User: The target is an EthD domain-containing protein from Pseudomonadota.

Target sequence: MLKMTMLVRRLPSLDHDEFDRYWREAHGPLVTRLALPLRIRRYVQTTVDAGDPVQDALRQARGTLAVDFDGLGELWWDSLDDYRAVRSTPEGLAAVAEVTADERRFVDLSRSCLWFGIERPMIG

Starting nanobody, numbered sequentially: QVQLVESGGGLVQAGGTLKLSCAASGSIDDDFFMAWYRQAPGKQRELVASINPGGSTNYADSVKGRFTISKDNAENTLYLRMNSLKPEDTAVYYCKAFKIIEGSVIRYWGQGTQVTVSS

Co-folded model of the target and the binder:
Amino acid sequence: MLKMTMLVRRLPSLDHDEFDRYWREAHGPLVTRLALPLRIRRYVQTTVDAGDPVQDALRQARGTLAVDFDGLGELWWDSLDDYRAVRSTPEGLAAVAEVTADERRFVDLSRSCLWFGIERPMIG
Amino acid sequence: QVQLVESGGGLVQAGGTLKLSCAASGSIDDDFFMAWYRQAPGKQRELVASINPGGSTNYADSVKGRFTISKDNAENTLYLRMNSLKPEDTAVYYCKAFKIIEGSVIRYWGQGTQVTVSS
């Protein structure tokens, strides 16, 4: 399967809780409603819990950088061909336009990044 | 433009019940995301319960099953019914409303109402 991962940073006008609520409660349902014309097989939102003391202790013990982004969006298609096929129909193009317009309401695209990947299952 | 005014706080014994109200004094349409937050002394403000424009609700794990958020659109009022109160629920409770408009946010906060739960 093809996986797209997006490291997401919120618009500066939003606080983290406003971002999380909109993403989960408005954007998520929009993507879910449009999943068929978008040919999306799986969609997962992962938010950052910046206040977890176990996480803070782990970060310090491992010597990693503090998290400075707001979350990860992960989407799956059957293949790159399925991803490209979305843009070959009027319904798919309209769905892409609607999702991308909604994304601009809460995501700072200039400070976010996305990439395609192939999963390599190591456990499970 | 809009003022959010909380009421219904007070002192209650552990195991007790309170109902908080948040009355809006101006135009809050159905597109607003609304929530209750709380802040205990020396701690960061945290989300307690939320209700989205479609009526879906979410709760902090610490209050699930004990607290209920609801909205009365006719009275322009948000409620938080708090059952089985614990001393760790002691905080100032704040009402929040926000709406994302293209490129910006309309945001309102209430002044807060004190809830004190004695053991």

Model: All structures and outcomes here are computed predictions, and none has been confirmed by experiment.

User: The first trial is N52Y/F98R/R107K. Binder Asn52 grazes target Glu25, Phe98 rests against target Glu18 and Arg21, and Arg107 bonds to the target's Ser13 backbone and Glu18. Can this be regarded as beneficial?

Model: No, it is predicted to be highly detrimental. No reliable pose emerges, so blame is hard to assign, though Arg98 might repel target Arg21.

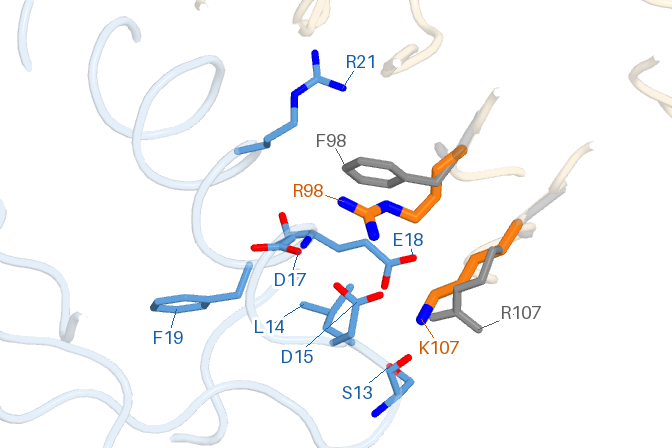
F98R and R107K on the earlier pose near target Ser13, Glu18 and Arg21, with old side chains gray, new ones orange and target residues blue. Only one of the repeated predictions is pictured each time, with dashes for its possible hydrogen bonds; the description keeps to bonds found in a majority of the models.

User: What's the verdict on I101W/R107N? Binder Ile101 has no steady contact, while Arg107 forms a salt bridge with target Glu18.

Model: Unfavorable: much weaker predicted binding, with uncertain placement. Neutral asparagine cannot keep that salt bridge, which may contribute.

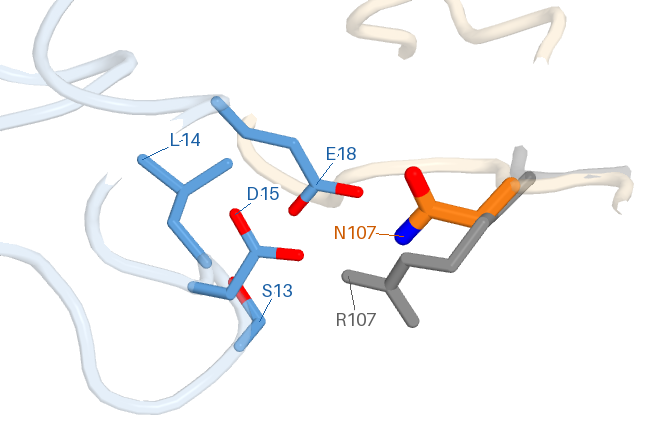
R107N on the earlier pose, near target Ser13 and Glu18.

User: Does F33N/S50T/V105T make the binder stick better? Its Phe33 covers target Arg21, Tyr22 and Ala26, Ser50 hydrogen-bonds to target Glu25, and Val105 meets target Ser13 and Leu14.

Model: No, predicted binding is far worse, with no dependable pose. Making two hydrophobic contact residues polar is a plausible cause.

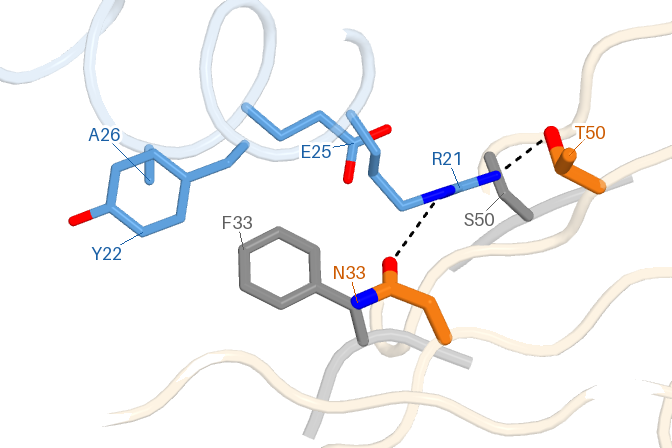
F33N and S50T near target Arg21, Tyr22, Glu25 and Ala26.

User: Is I100F/V105P beneficial? In CDR3, Ile100 nestles against target Leu14, Tyr22 and Arg105, with a backbone hydrogen bond to the last, and Val105 touches target Ser13 and Leu14.

Model: No, it is predicted to be very harmful, and the docking is unresolved. Phenylalanine may crowd the site, or proline may distort the loop.

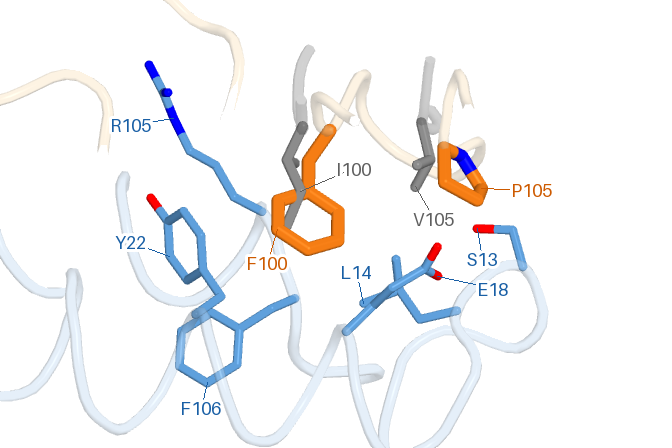
I100F and V105P near target Leu14, Tyr22 and Arg105.

User: And the verdict on F98D/V105F? Binder Phe98 lies against target Glu18 and Arg21, and Val105 against target Ser13 and Leu14.

Model: Unfavorable: weaker modelled binding. Asp98 pairs with target Arg21 but sits near the like-charged Glu18, while Phe105 reaches target Leu14, Glu18 and Tyr22. The pose shifts, breaking binder Met34's backbone bond to target Arg21 and bringing binder Lys96 near that arginine. The charge conflicts probably outweigh the gains.

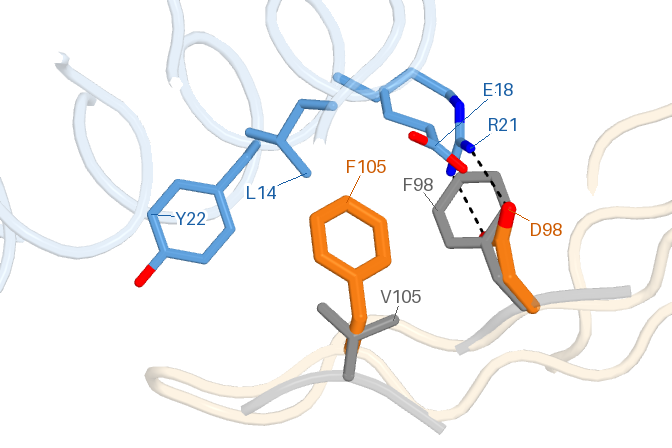
V105F and F98D near target Leu14, Glu18, Arg21 and Tyr22, with the old binder laid onto the new pose.

User: Does N58T/F98I improve binding? Binder Asn58 brushes target Arg24 and Glu25, and Phe98 contacts target Glu18 and Arg21.

Model: No, predicted binding drops sharply, leaving no trustworthy pose. Isoleucine may be a poor substitute for the flat ring, though neither mutation is isolated.

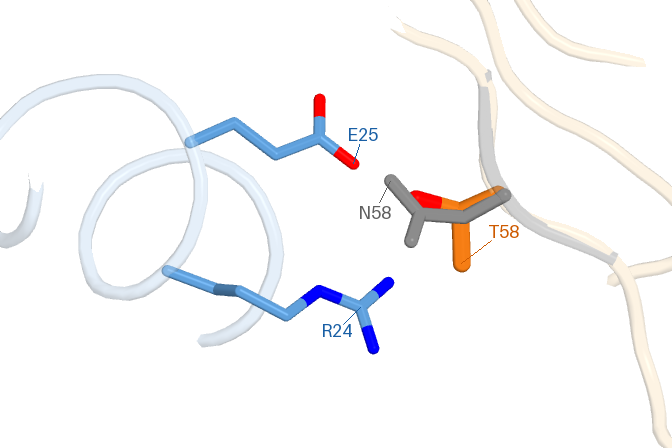
N58T on the earlier pose, near target Arg24 and Glu25.

User: Would M34Y/N58R/R107K be beneficial? Binder Met34's backbone bonds to target Arg21, Asn58 skims target Arg24 and Glu25, and Arg107 holds target Ser13 and Glu18.

Model: No, it is computed to be strongly detrimental, with no settled pose. One possibility is repulsion between Arg58 and target Arg24.

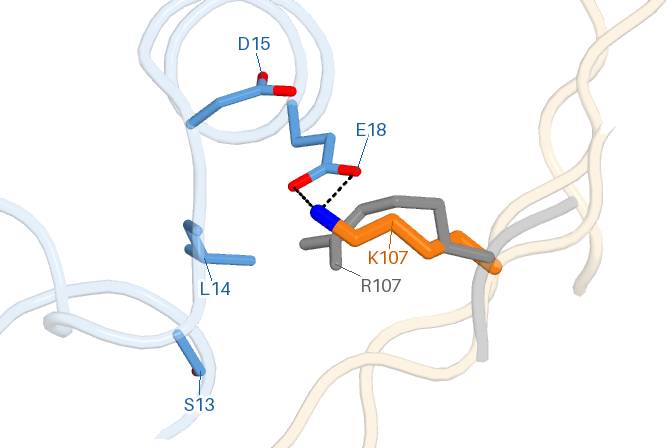
R107K near target Ser13 and Glu18.

User: What's the verdict on N58D/I101V/V105L? Binder Asn58 lightly touches target Arg24 and Glu25, Ile101 has no stable partner, and Val105 meets target Ser13 and Leu14.

Model: Favorable: stronger predicted binding, making this the running best. Asp58 forms a salt bridge with target Arg24, Leu105 leans on target Leu14, and Val101 stays free. Binder Asn52 gains hydrogen bonds to target Arg21 and Glu25, while Ser50 and Ile100 lose theirs. The new charge pair may help, but the credit cannot be divided.

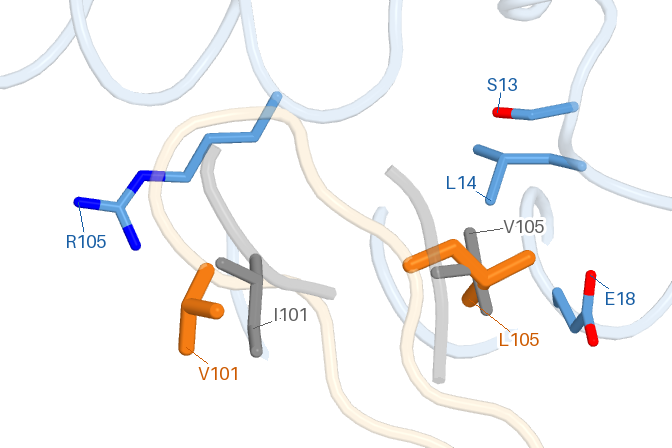
V105L and I101V near target Ser13, Leu14, Glu18 and Arg105.

User: Does F33W/V101G tighten binding? In CDR1, Phe33 now touches target Arg21 and Tyr22, while binder Val101 touches nothing consistently.

Model: Yes, predicted binding improves, and both mutations carry forward. Trp33 also reaches target Ala26 and hydrogen-bonds to Glu25, while Gly101 grazes target Arg105. Target Arg21 trades binder Met34, Ile51 and Asn52 for Ser50 and Asp58. Tryptophan likely suits this helix because it offers a broad ring and a hydrogen-bond donor.

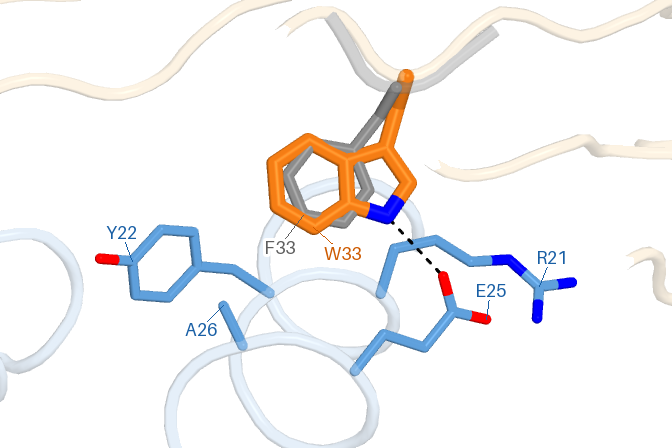
F33W near target Arg21, Tyr22, Glu25 and Ala26.

User: Can S104G be regarded as beneficial? Binder Ser104, in CDR3, makes no lasting target contact.

Model: Yes, it is predicted to help, and it joins the running best. Gly104 makes no steady contact either, so contacts don't explain the gain. Glycine might let the loop bend more comfortably.

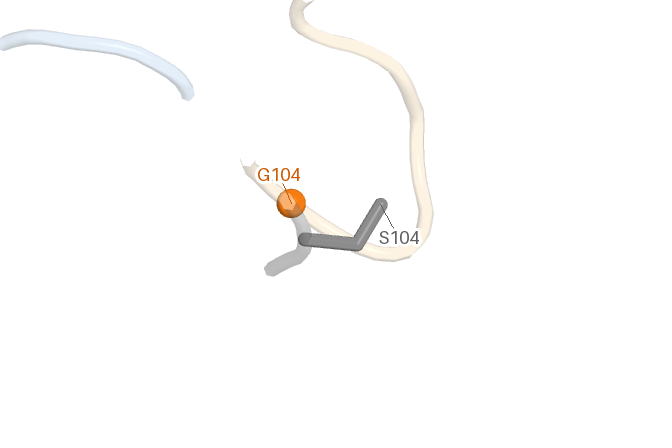
S104G, with no target residue close enough to draw.

User: What's the verdict on S50R/G101A/E102R? Binder Ser50 hydrogen-bonds to target Arg21, Gly101 brushes target Arg105, and Glu102 forms a salt bridge with it.

Model: Unfavorable: far weaker predicted binding, and no credible pose. Both new arginines would face target arginines, so repulsion seems likely.

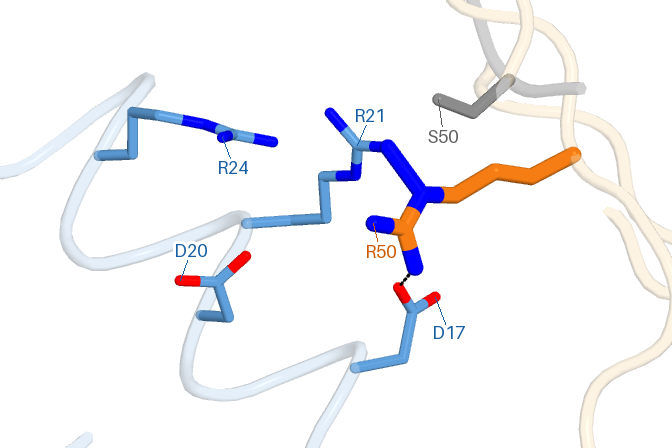
S50R near target Asp17, Asp20, Arg21 and Arg24.

User: Does D58E/F98L improve the grip? Binder Asp58 bridges target Arg21 and Arg24, and Phe98 sits against target Glu18 and Arg21.

Model: No, modelled binding is much worse. Glu58 keeps only target Arg24 and approaches the like-charged Glu25, and Leu98 keeps only target Glu18. Binder Trp33 also loses its hydrogen bond and its contact with target Ala26. Loosening the hold around target Arg21 probably matters.

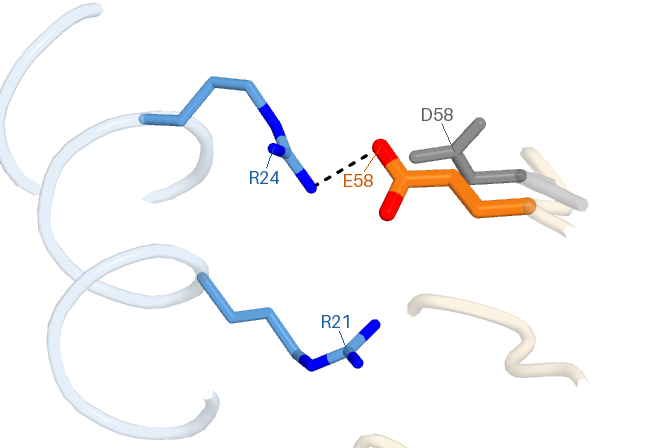
D58E near target Arg21 and Arg24.

User: Is D58N/G101E beneficial? Binder Asp58 pairs with target Arg21 and Arg24, and Gly101 skims target Arg105.

Model: No, it is predicted to be detrimental. Asn58 merely brushes its two arginines, and Glu101 gains no salt bridge with target Arg105. The lost charge pairing apparently goes uncompensated.

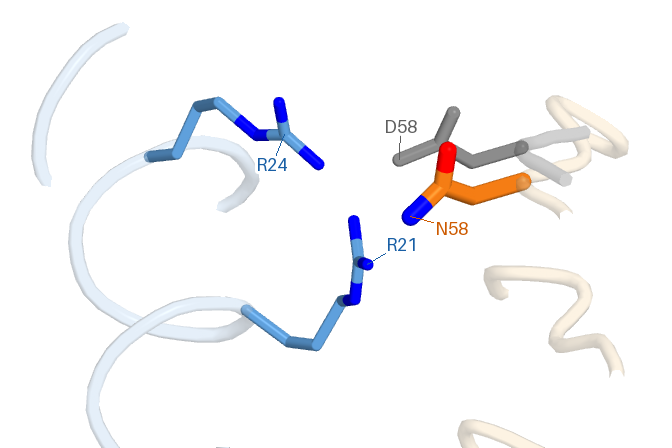
D58N near target Arg21 and Arg24.

User: What's the verdict on K96R? Binder Lys96 forms salt bridges with target Asp15 and Glu18.

Model: Unfavorable: much weaker predicted binding. Arg96 keeps the same contacts, so they don't explain the drop. Its bulkier tip may fit less well.

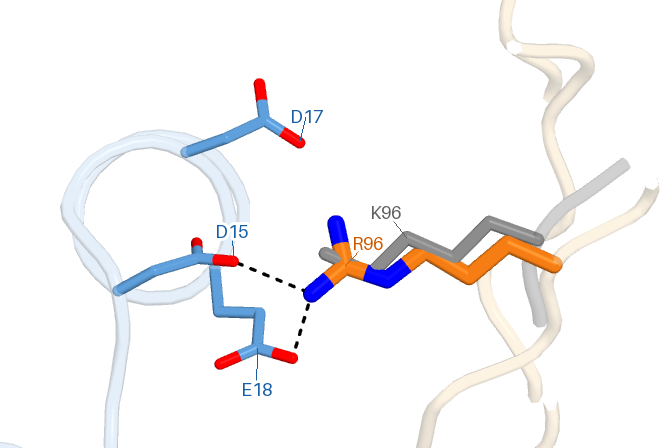
K96R near target Asp15, Asp17 and Glu18.

User: Does W33F/L105V/R107K help the binder stick? Its Trp33 spans target Arg21, Tyr22, Glu25 and Ala26, Leu105 touches target Leu14 and Glu18, and Arg107 bonds to target Ser13 and Glu18.

Model: No, predicted binding falls steeply. Phe33 loses target Glu25 and Ala26, and Val105 swaps target Glu18 for Ser13. Lys107 preserves arginine's bonds, so the other two mutations are likelier causes.

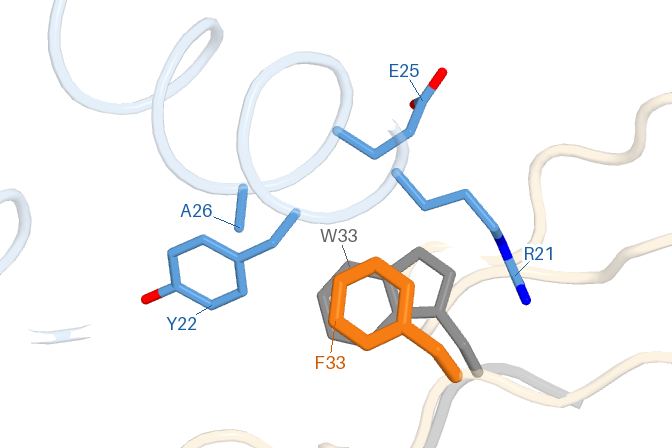
W33F near target Arg21, Tyr22, Glu25 and Ala26.

User: Can S50D/D58W be considered beneficial? In CDR2, Ser50 hydrogen-bonds to target Arg21, and Asp58 bridges target Arg21 and Arg24.

Model: Yes, it is predicted to be beneficial and becomes the running best. Asp50 takes over the salt bridge to target Arg21, and Trp58 lies against that arginine. Giving it both an acid and an aromatic ring seems to outweigh losing the bridge to target Arg24 and binder Glu102's bridge to target Arg105.

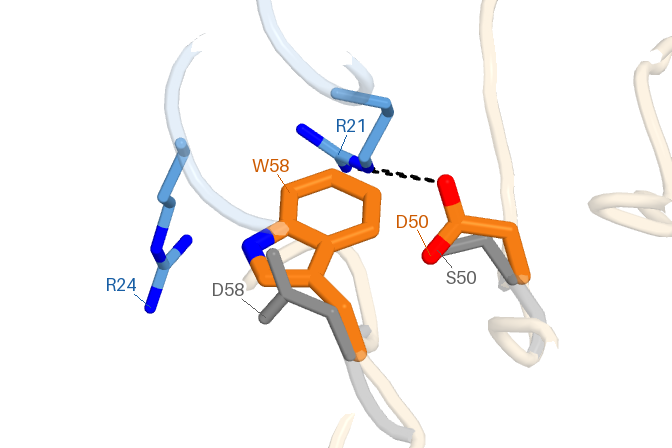
D58W and S50D near target Arg21 and Arg24.

User: What's the verdict on D50N/F98I? Binder Asp50 pairs with target Arg21, and Phe98 rests on target Glu18.

Model: Unfavorable: far weaker computed binding, without a reliable pose. Losing either the charge or the ring could be responsible.

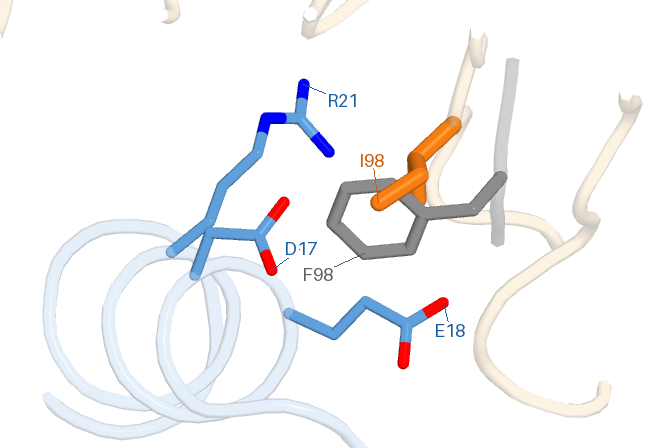
F98I near target Asp17, Glu18 and Arg21.

User: Does W33F/L105V improve binding? Binder Trp33 covers target Arg21, Tyr22 and Ala26 and hydrogen-bonds to Glu25, while Leu105 meets target Leu14 and Glu18.

Model: No, predicted binding is much worse, even with binder Arg107 intact. Phe33 loses the hydrogen bond and target Ala26, Val105 loses target Glu18, and binder Trp58 leaves target Arg21. The larger side chains probably fill this surface better.

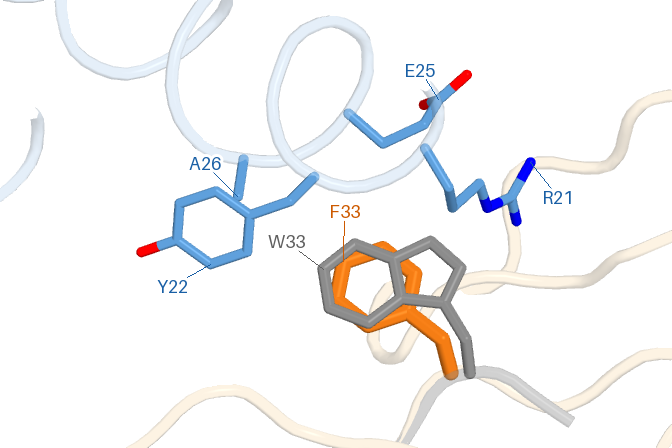
W33F near target Arg21, Tyr22, Glu25 and Ala26.

User: Which design is best overall?

Model: The one carrying F33W/S50D/N58W/I101G/S104G/V105L, which has a confidently modelled interface and is predicted to bind far better than the start.

Final sequence: QVQLVESGGGLVQAGGTLKLSCAASGSIDDDFWMAWYRQAPGKQRELVADINPGGSTWYADSVKGRFTISKDNAENTLYLRMNSLKPEDTAVYYCKAFKIGEGGLIRYWGQGTQVTVSS

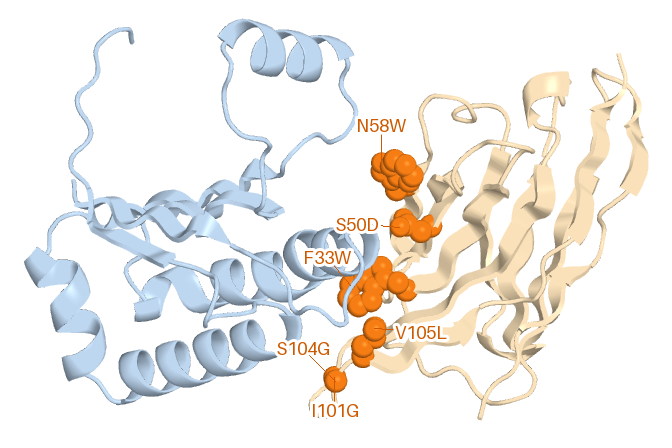
The final complex, with the target pale blue, the binder pale orange and changed side chains as orange spheres.

User: What does this target want from a binder?

Model: The predictions favor surrounding target Arg21 with an acid and aromatic rings, here binder Asp50, Trp33 and Trp58, while Trp33 and Asn52 hydrogen-bond to target Glu25. They favor binder Lys96 facing target Asp15 and Glu18, with Phe98 and Arg107 also engaging Glu18. Hydrophobic Ile100 and Leu105 cover target Leu14, and glycine suits binder positions 101 and 104.

They disfavor arginine at binder position 96. Variants that replace Phe98 or Arg107, shrink Trp33 and Leu105, or put like charges together also fare worse, though that evidence comes from combined mutations.